# Designing a nanobody against a TNase-like domain-containing protein

Target, a TNase-like domain-containing protein: MDLAQFDLQEAAGQGITVTLVHPITQETLVDDDGKKVTIKVLGKDSAKWSATAKKYDAKNANKYRNKKVPTAALENSLMNILAECTISWTNVIYDEKVLKCDSKNALMLYQNRGWVAEQVIEAAAERANYNLK

Starting nanobody: QVQLQESGGGLVQAGGSLRLSCTYSGQISKFQKVGWFRQAPGKERETVATITAGYRSPQYADAVKGRFTISRDNAKDTVYLEMNSLKPEDTAVYYCASEANYIGSDPEYNWGQGTQVTVSS

Structure prediction before any mutation:
């Protein structure tokens, strides 16, 4: 077994494409043309995810010092990390408009539609989704 | 620091049913994985069932699929394990657990003290 072939960080940095499903029926979300809704995100093992998580961890440590970081603050950090680690997306429509993929729009989407964020987080956490050679 | 309290364990005949409950002190994030694990005498602790938020299907170990059901009541900060068609092989200490660090890539778990489930033939 050559251990060098298992570079999780590099594989996570290539990104994972998530095909969104309906939060209740679990059916793939498609538009009238049958086009899927997808989001591409960096895996949790990626260098950028780690660095971004450290950034928000430091912000929380400074803000809360001796106190336990509230659950709401941790969820806010996670939404920001997810937004910063979102690479691209396809066919994302919000309030009847095609939503441009940037960190501001990603943060808004994840904060207002937690079920979307959950699917993207789950995919980013699953190492089986990484394309290891 | 989240504390977990299991309840509902006991002695039951083979083929019987039990419902385990796990209540968390303080709030648990909807993005935080929670679950049930078990350890039989002389064996390693193993995953039984896990669930994150209610948006995705739960995950089950092969040995319990179709017999056990995990569910989560976020309003009560409680996770349940409904165990049906119990077998003597299900005898173990059952532990509730939650992710301590669900933001990073290497999750740590907070563990409860465990509850004994004994299935007699």
């Amino acid at each position: 077994m050559d251990l060098a072939q298992f570079d999780l960080q590099e594989a996570a940095g290539q990104g994972i494409t998530v095909t969104l499903v309906h939060p209740i029926t679990q059916e793939t979300l498609v538009d009238d043309d049958g086009k899927k809704v997808t989001i591409k995100v960096l895996g949790k093992d990626s260098a950028k995810w780690s660095a971004t998580a450290k950034k928000y961890d430091a912000k929380n440590a400074n803000k809360y010092r001796n106190k336990k970081v509230p659950t709401a603050a941790l969820e806010n950090s996670l939404m920001n990390i997810l937004a910063e680690c979102t690479i691209s997306w396809t066919n994302v429509i919000y309030d009847e408009k095609v939503l441009k993929c940037d960190s501001k729009n990603a943060l808004m989407l994840y904060q207002n539609r937690g079920w979307v964020a959950e699917q993207v987080i789950e995919a980013a956490a699953e190492r089986a989704n990484y394309n290891l050679k | 620091q989240v504390q977990l309290q299991e309840s509902g364990g006991g002695l039951v005949q083979a083929g019987g049913s039990l419902r385990l409950s796990c209540t968390y002190s303080g709030q648990i994030s909807k993005f935080q994985k929670v679950g049930w694990f078990r350890q039989a005498p002389g064996k390693e602790r193993e995953t039984v069932a896990t669930i994150t938020a209610g948006y995705r299907s739960p995950q089950y170990a092969d040995a319990v699929k179709g017999r056990f059901t995990i569910s989560r009541d976020n309003a009560k900060d409680t996770v349940y394990l409904e165990m049906n068609s119990l077998k003597p092989e299900d005898t173990a200490v059952y532990y509730c657990a939650s992710e301590a660090n669900y933001i990073g890539s290497d999750p740590e778990y907070n563990w409860g003290q465990g509850t004994q489930v004994t299935v007699s033939s």

The site combines a hydrophobic helical surface (target L74, L78, M79 and I121), neighbouring acids (target E75, E118 and E122) and a loop carrying target K44 and D45. All three of the binder's complementarity-determining regions (CDRs) reach it.

All structures and changes in binding described here come from computation, not experiment. Numbering runs sequentially along each chain rather than following an antibody scheme, and residues belong to the binder unless labelled as the target's. Each variant is compared with its parent, the best design so far.

## 1. T52H and S105K

T52 in CDR2 hydrogen-bonds to target E118. S105 in CDR3 lies against target K44 and D45, hydrogen-bonding to D45 and, through its backbone, to target R127.

The pair counts as a loss for predicted binding. H52 rests on target E118 and E122, and K105 stays beside the target loop, but those hydrogen bonds disappear. Simple packing may be a poor substitute.

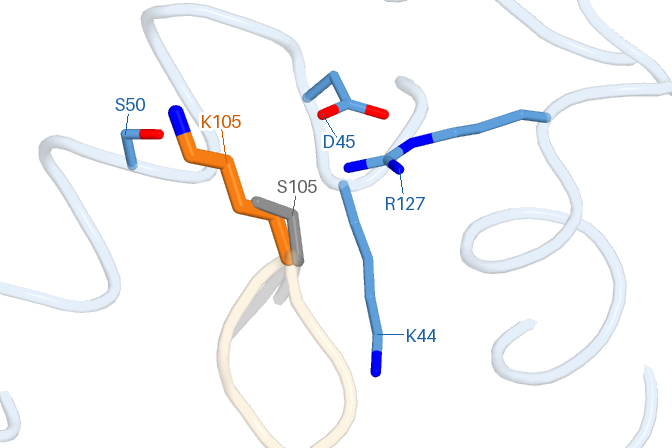
S105K near target K44, D45 and R127, with the old side chain gray, the new one orange and target residues blue. Here and below, any dashes link polar atoms that lie close in one sampled model; the text follows the consensus of the predictions, so the two can differ.

## 2. Y55W and I103P

Y55 in CDR2 packs against target W115 and E118. I103 in CDR3 touches target L74 and L78, and its backbone hydrogen-bonds to target W49.

Compared with the parent, this variant shows a large loss of predicted affinity. The model cannot place it reliably. Proline restricts the backbone and lacks an amide hydrogen, so it may disrupt CDR3, although the bulkier tryptophan could also contribute.

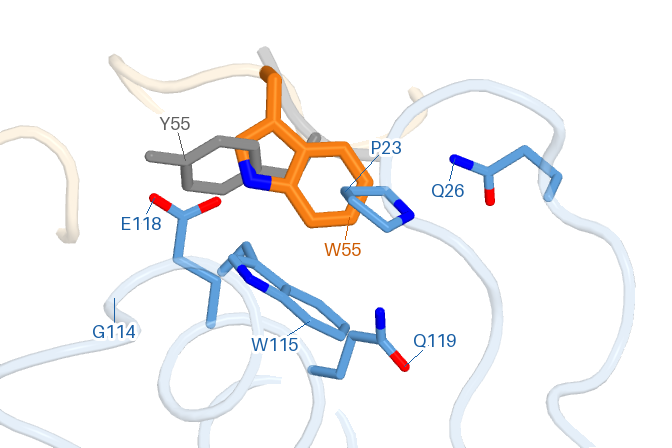
Y55W with target W115, E118 and Q119.

## 3. S57N, A100K and I103Y

S57 in CDR2 and A100 in CDR3 make no lasting target contact, while I103 sits on target L74 and L78.

With these replacements, predicted binding gets worse. N57 grazes target E122, and K100 finds no partner. Y103 keeps the backbone bond and reaches target A53, D57, S77 and I81, but leaves target L74. T52 also loses its hydrogen bond. The ring may fit poorly despite its wider reach.

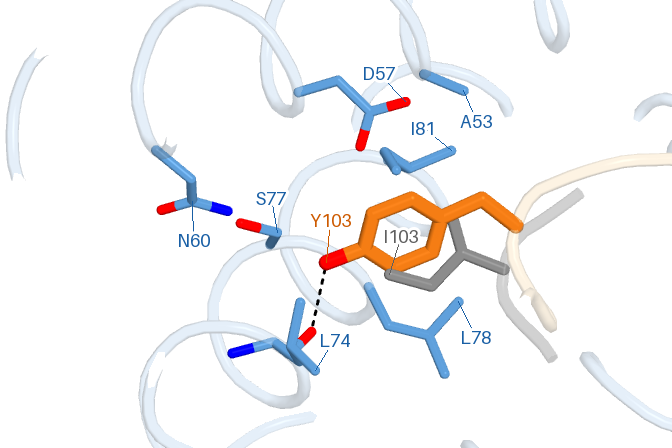
I103Y among target A53, D57, L74, S77, L78 and I81.

## 4. F31Y, T52E and I103R

F31 in CDR1 nestles among target E75, L78, M79, A117, E118 and I121. T52 bonds to target E118, and I103 covers target leucines.

Against the target, this variant is predicted to perform far worse than the parent. No dependable structure emerges. Each replacement is suspect: a hydroxyl at a largely hydrophobic site, an acid beside an acid, and a charge against leucines.

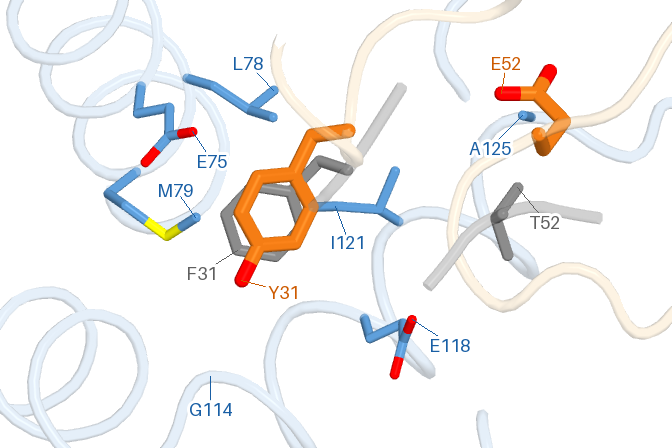
F31Y and T52E with target E75, L78, M79, E118 and I121.

## 5. A53L and R56Q

In CDR2, A53 brushes target E118, and R56 forms a salt bridge with target E122.

In this model, the replacements leave the binder about as good at binding as before. Neither new residue holds a contact, and S105 loses its bond to target D45. The salt bridge seems dispensable here, perhaps because water competes for both charges. The starting design remains the parent.

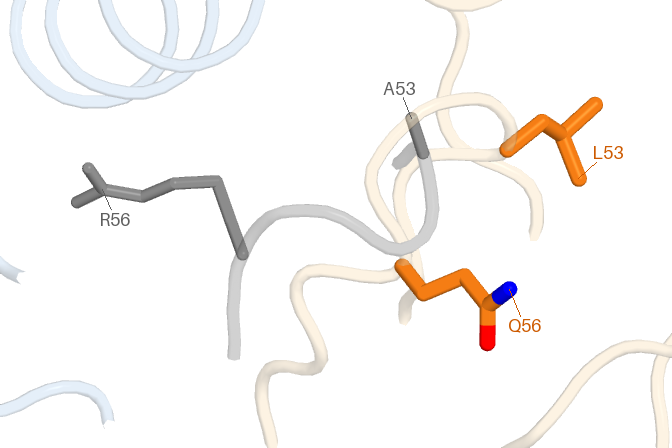
R56Q and A53L, with the old binder laid onto the new pose and no target residue close enough to draw.

## 6. K30R, Y55F and Y102F

K30 in CDR1 pairs with target E75, and Y55 lies on target W115 and E118. Y102 in CDR3 touches target L78, with a backbone bond to target K44.

This set is a winner for predicted binding and becomes the parent. R30 moves its salt bridge to target E118, and F55 shifts onto target E122. F102 keeps its contacts and adds target L74 and E75. Nearby, N101 bonds to target D57 and I103 gains packing, although T52 and S105 lose their bonds to target E118 and D45. Shedding hydroxyls may let the rings settle closer, but no replacement can be credited alone.

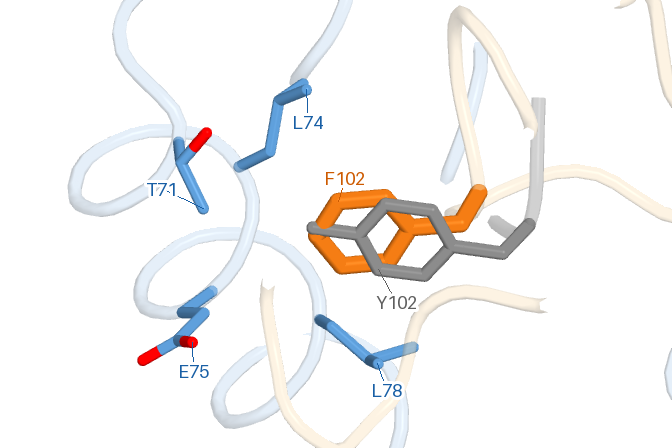
Y102F beside target T71, L74, E75 and L78.

## 7. R30H and S105R

R30 touches target G114 and forms a salt bridge with target E118. S105 rests against target K44 and D45.

Relative to the parent, the binder loses predicted affinity. H30, shorter and mostly uncharged, only skims target E75. R105 pairs with target D45 and bonds to the backbone of target A125, but approaches the positive target R127. The lost bridge and this repulsion plausibly outweigh the gains.

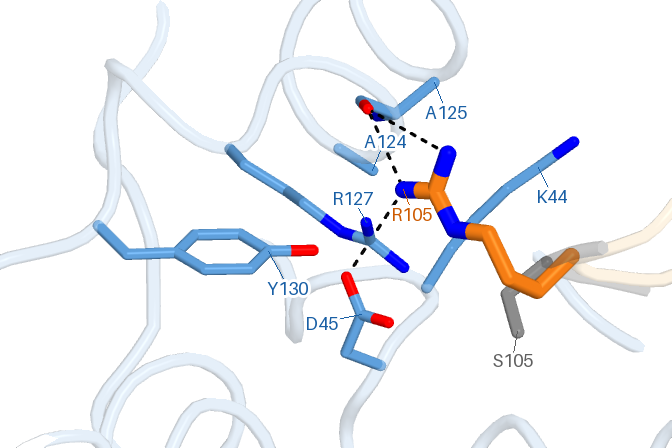
S105R near target K44, D45, A125 and R127.

## 8. S29L, F55T and G104Y

S29 in CDR1 hydrogen-bonds to target E75, F55 packs on target E122, and the backbone of G104 in CDR3 bonds to target K44.

Here, modelled binding weakens. L29 loses contact, while T55 hydrogen-bonds to target E122. Y104 bonds to target D57 and the backbone of target K54, but the glycine's bond to target K44 is gone, as is that of N101 to target D57. The new bonds may not repay those displaced.

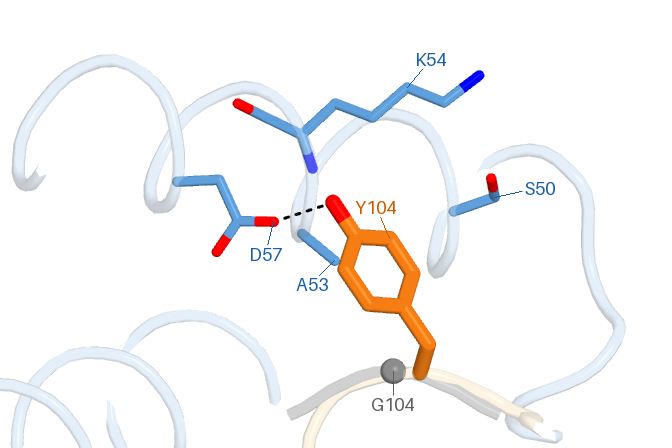
G104Y with target S50, A53, K54 and D57.

## 9. F102I and S105R

F102 spans target L74, E75 and L78, while S105 adjoins target K44 and D45.

This variant is expected to perform worse against the target than its parent. I102 keeps the backbone bond but packs only on target L78, and I103 loses target L74. R105 merely grazes target S50. Isoleucine probably covers less of the helix than a ring, though the arginine may share the blame.

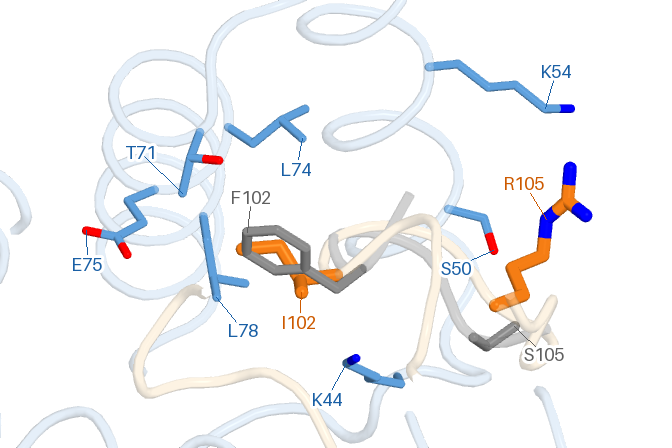
F102I and S105R with target K44, S50, L74, E75 and L78.

## 10. F55H and D106Q

F55 lies on target E122, and D106 in CDR3 forms a salt bridge with target R127.

In the model, these replacements leave binding essentially unchanged, and the parent stays. H55 lightly contacts target Q26 and E118, and Q106 has no steady partner. Both positions may be peripheral to the interface.

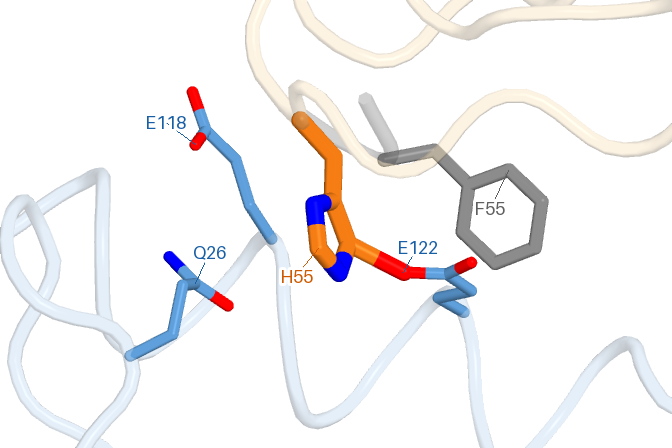
F55H near target Q26, E118 and E122.

## 11. S105P and D106V

S105 sits against target K44 and D45, and D106 pairs with target R127.

The pair is roughly neutral for predicted binding and is not carried forward. P105 still touches target K44, while V106 makes no lasting contact. This salt bridge again looks expendable, and a compact residue seems acceptable at 105.

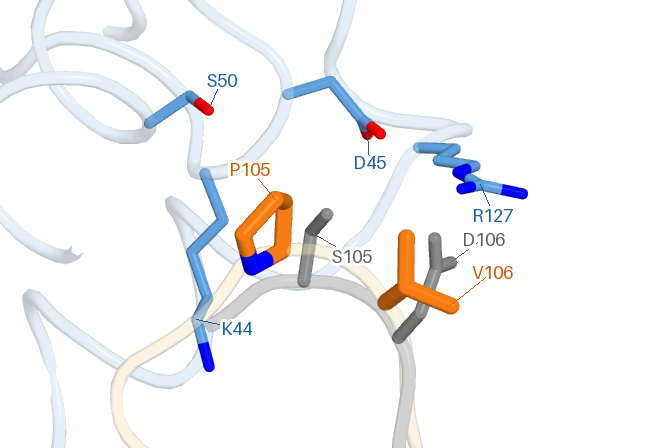
S105P and D106V with target K44, D45, S50 and R127.

## 12. V34I and I103L

V34 in CDR1 has no steady target contact. I103 now touches target A53, D57, L74, S77, L78 and I81.

Compared with the parent, this variant gains predicted affinity, and both replacements are kept. L103 retains the backbone bond to target W49 and the packing on target L74, S77, L78 and I81, releasing target A53 and D57. R56 bonds to target E122, and S105 again to target D45. Leucine's branching may suit the hydrophobic patch better, although I34, still out of contact, could help indirectly.

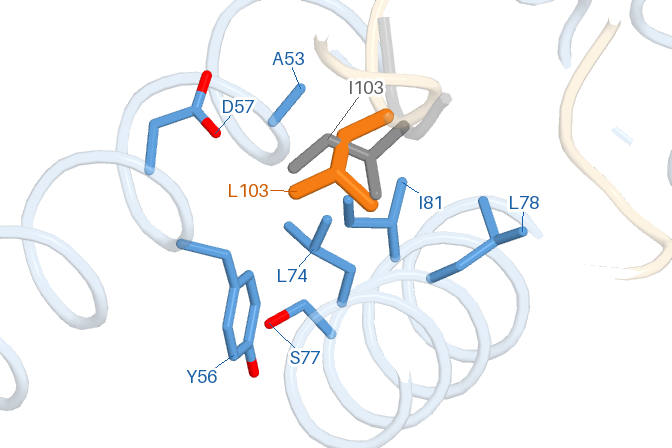
I103L among target A53, D57, L74, S77, L78 and I81.

## 13. F31M and G54R

F31 fills its site around target L78, M79 and I121. G54 in CDR2 just reaches target E118.

With this pair, predicted binding gets much worse. M31 loses target E75, M79 and A117, and R54 finds no partner. F55 also comes away from target I121 and E122. Flexible methionine probably fills the site less well, and replacing glycine may distort CDR2.

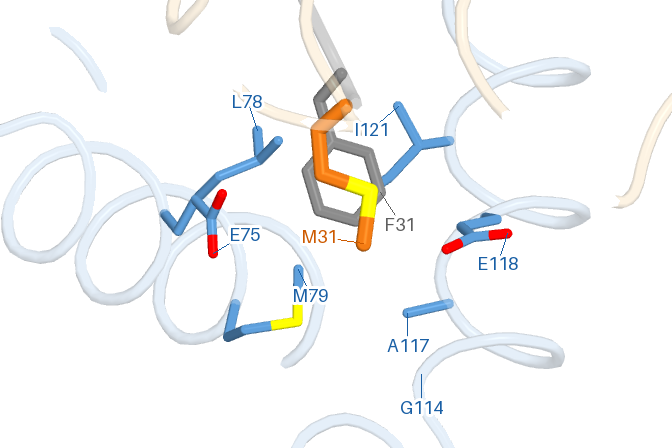
F31M among target E75, L78, M79, A117, E118 and I121.

## 14. S57T, L103Y and S105P

S57 grazes target E122, L103 covers the patch around target L74, and S105 hydrogen-bonds to target D45.

The variant falls short of the parent in predicted binding. T57 brushes target Q26, and P105 cannot make serine's bond. Y103 again leaves target L74 for target A53 and D57, while F55 loses its packing. Since P105 was tolerated earlier, tyrosine is the likelier cause.

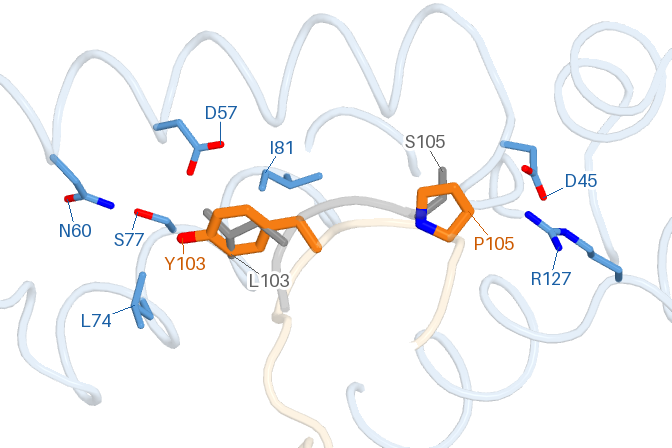
L103Y and S105P with target D45, D57, L74, S77 and I81.

## 15. F31Y, L103Y and G104S

F31 and L103 pack against the target's helices on either side of the interface's shared residue, target L78, and G104 bonds through its backbone to target K44.

In this model, the replacements leave the binder far worse at binding. Y31 keeps the same neighbours, so its contacts do not explain the drop, though burying a hydroxyl could be costly. Y103 bonds to target D57 but again abandons target L74. S104 loses the backbone bond, perhaps because the turn needs glycine's flexibility.

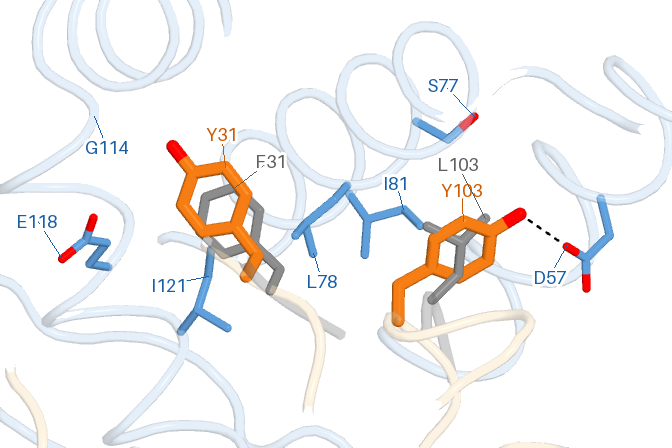
L103Y and F31Y with target D57, S77, L78, I81, E118 and I121.

## The best design

Variant 12 is the best overall, carrying K30R, V34I, Y55F, Y102F and I103L. It is predicted to bind far better than the start, with moderate confidence in the modelled interface.

Final nanobody: QVQLQESGGGLVQAGGSLRLSCTYSGQISRFQKIGWFRQAPGKERETVATITAGFRSPQYADAVKGRFTISRDNAKDTVYLEMNSLKPEDTAVYYCASEANFLGSDPEYNWGQGTQVTVSS

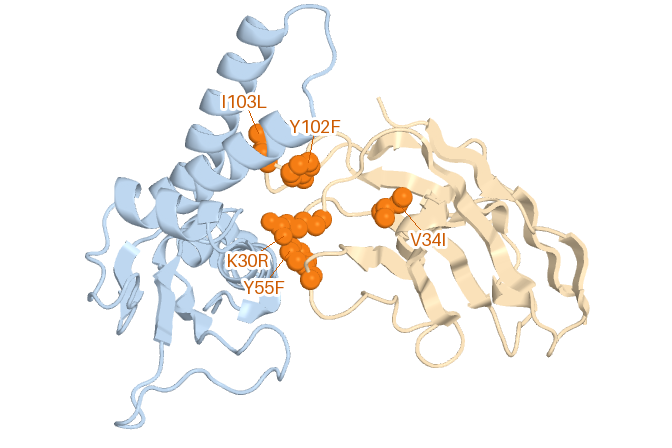
The final complex, with the target pale blue, the binder pale orange and side chains that differ from the start as orange spheres.

## What this target wants

The predictions favor a hydrophobic core around target L78: phenylalanine at binder positions 31 and 102, and leucine at 103. They also favor keeping the backbone bonds from 102–104 to target K44 and W49, with glycine at 104. Around this core, they lean toward arginine at 30 facing target E118, serine at 29 facing target E75, and a compact residue at 105. Phenylalanine suits 55, though histidine appears tolerable, and the salt bridges from 56 and 106 seem optional.

The choices to avoid are tyrosine or methionine at 31, tyrosine, proline or arginine at 103, side chains at 104, and long positive residues at 105. Because replacements always come in groups here, each preference is an inference rather than an isolated effect.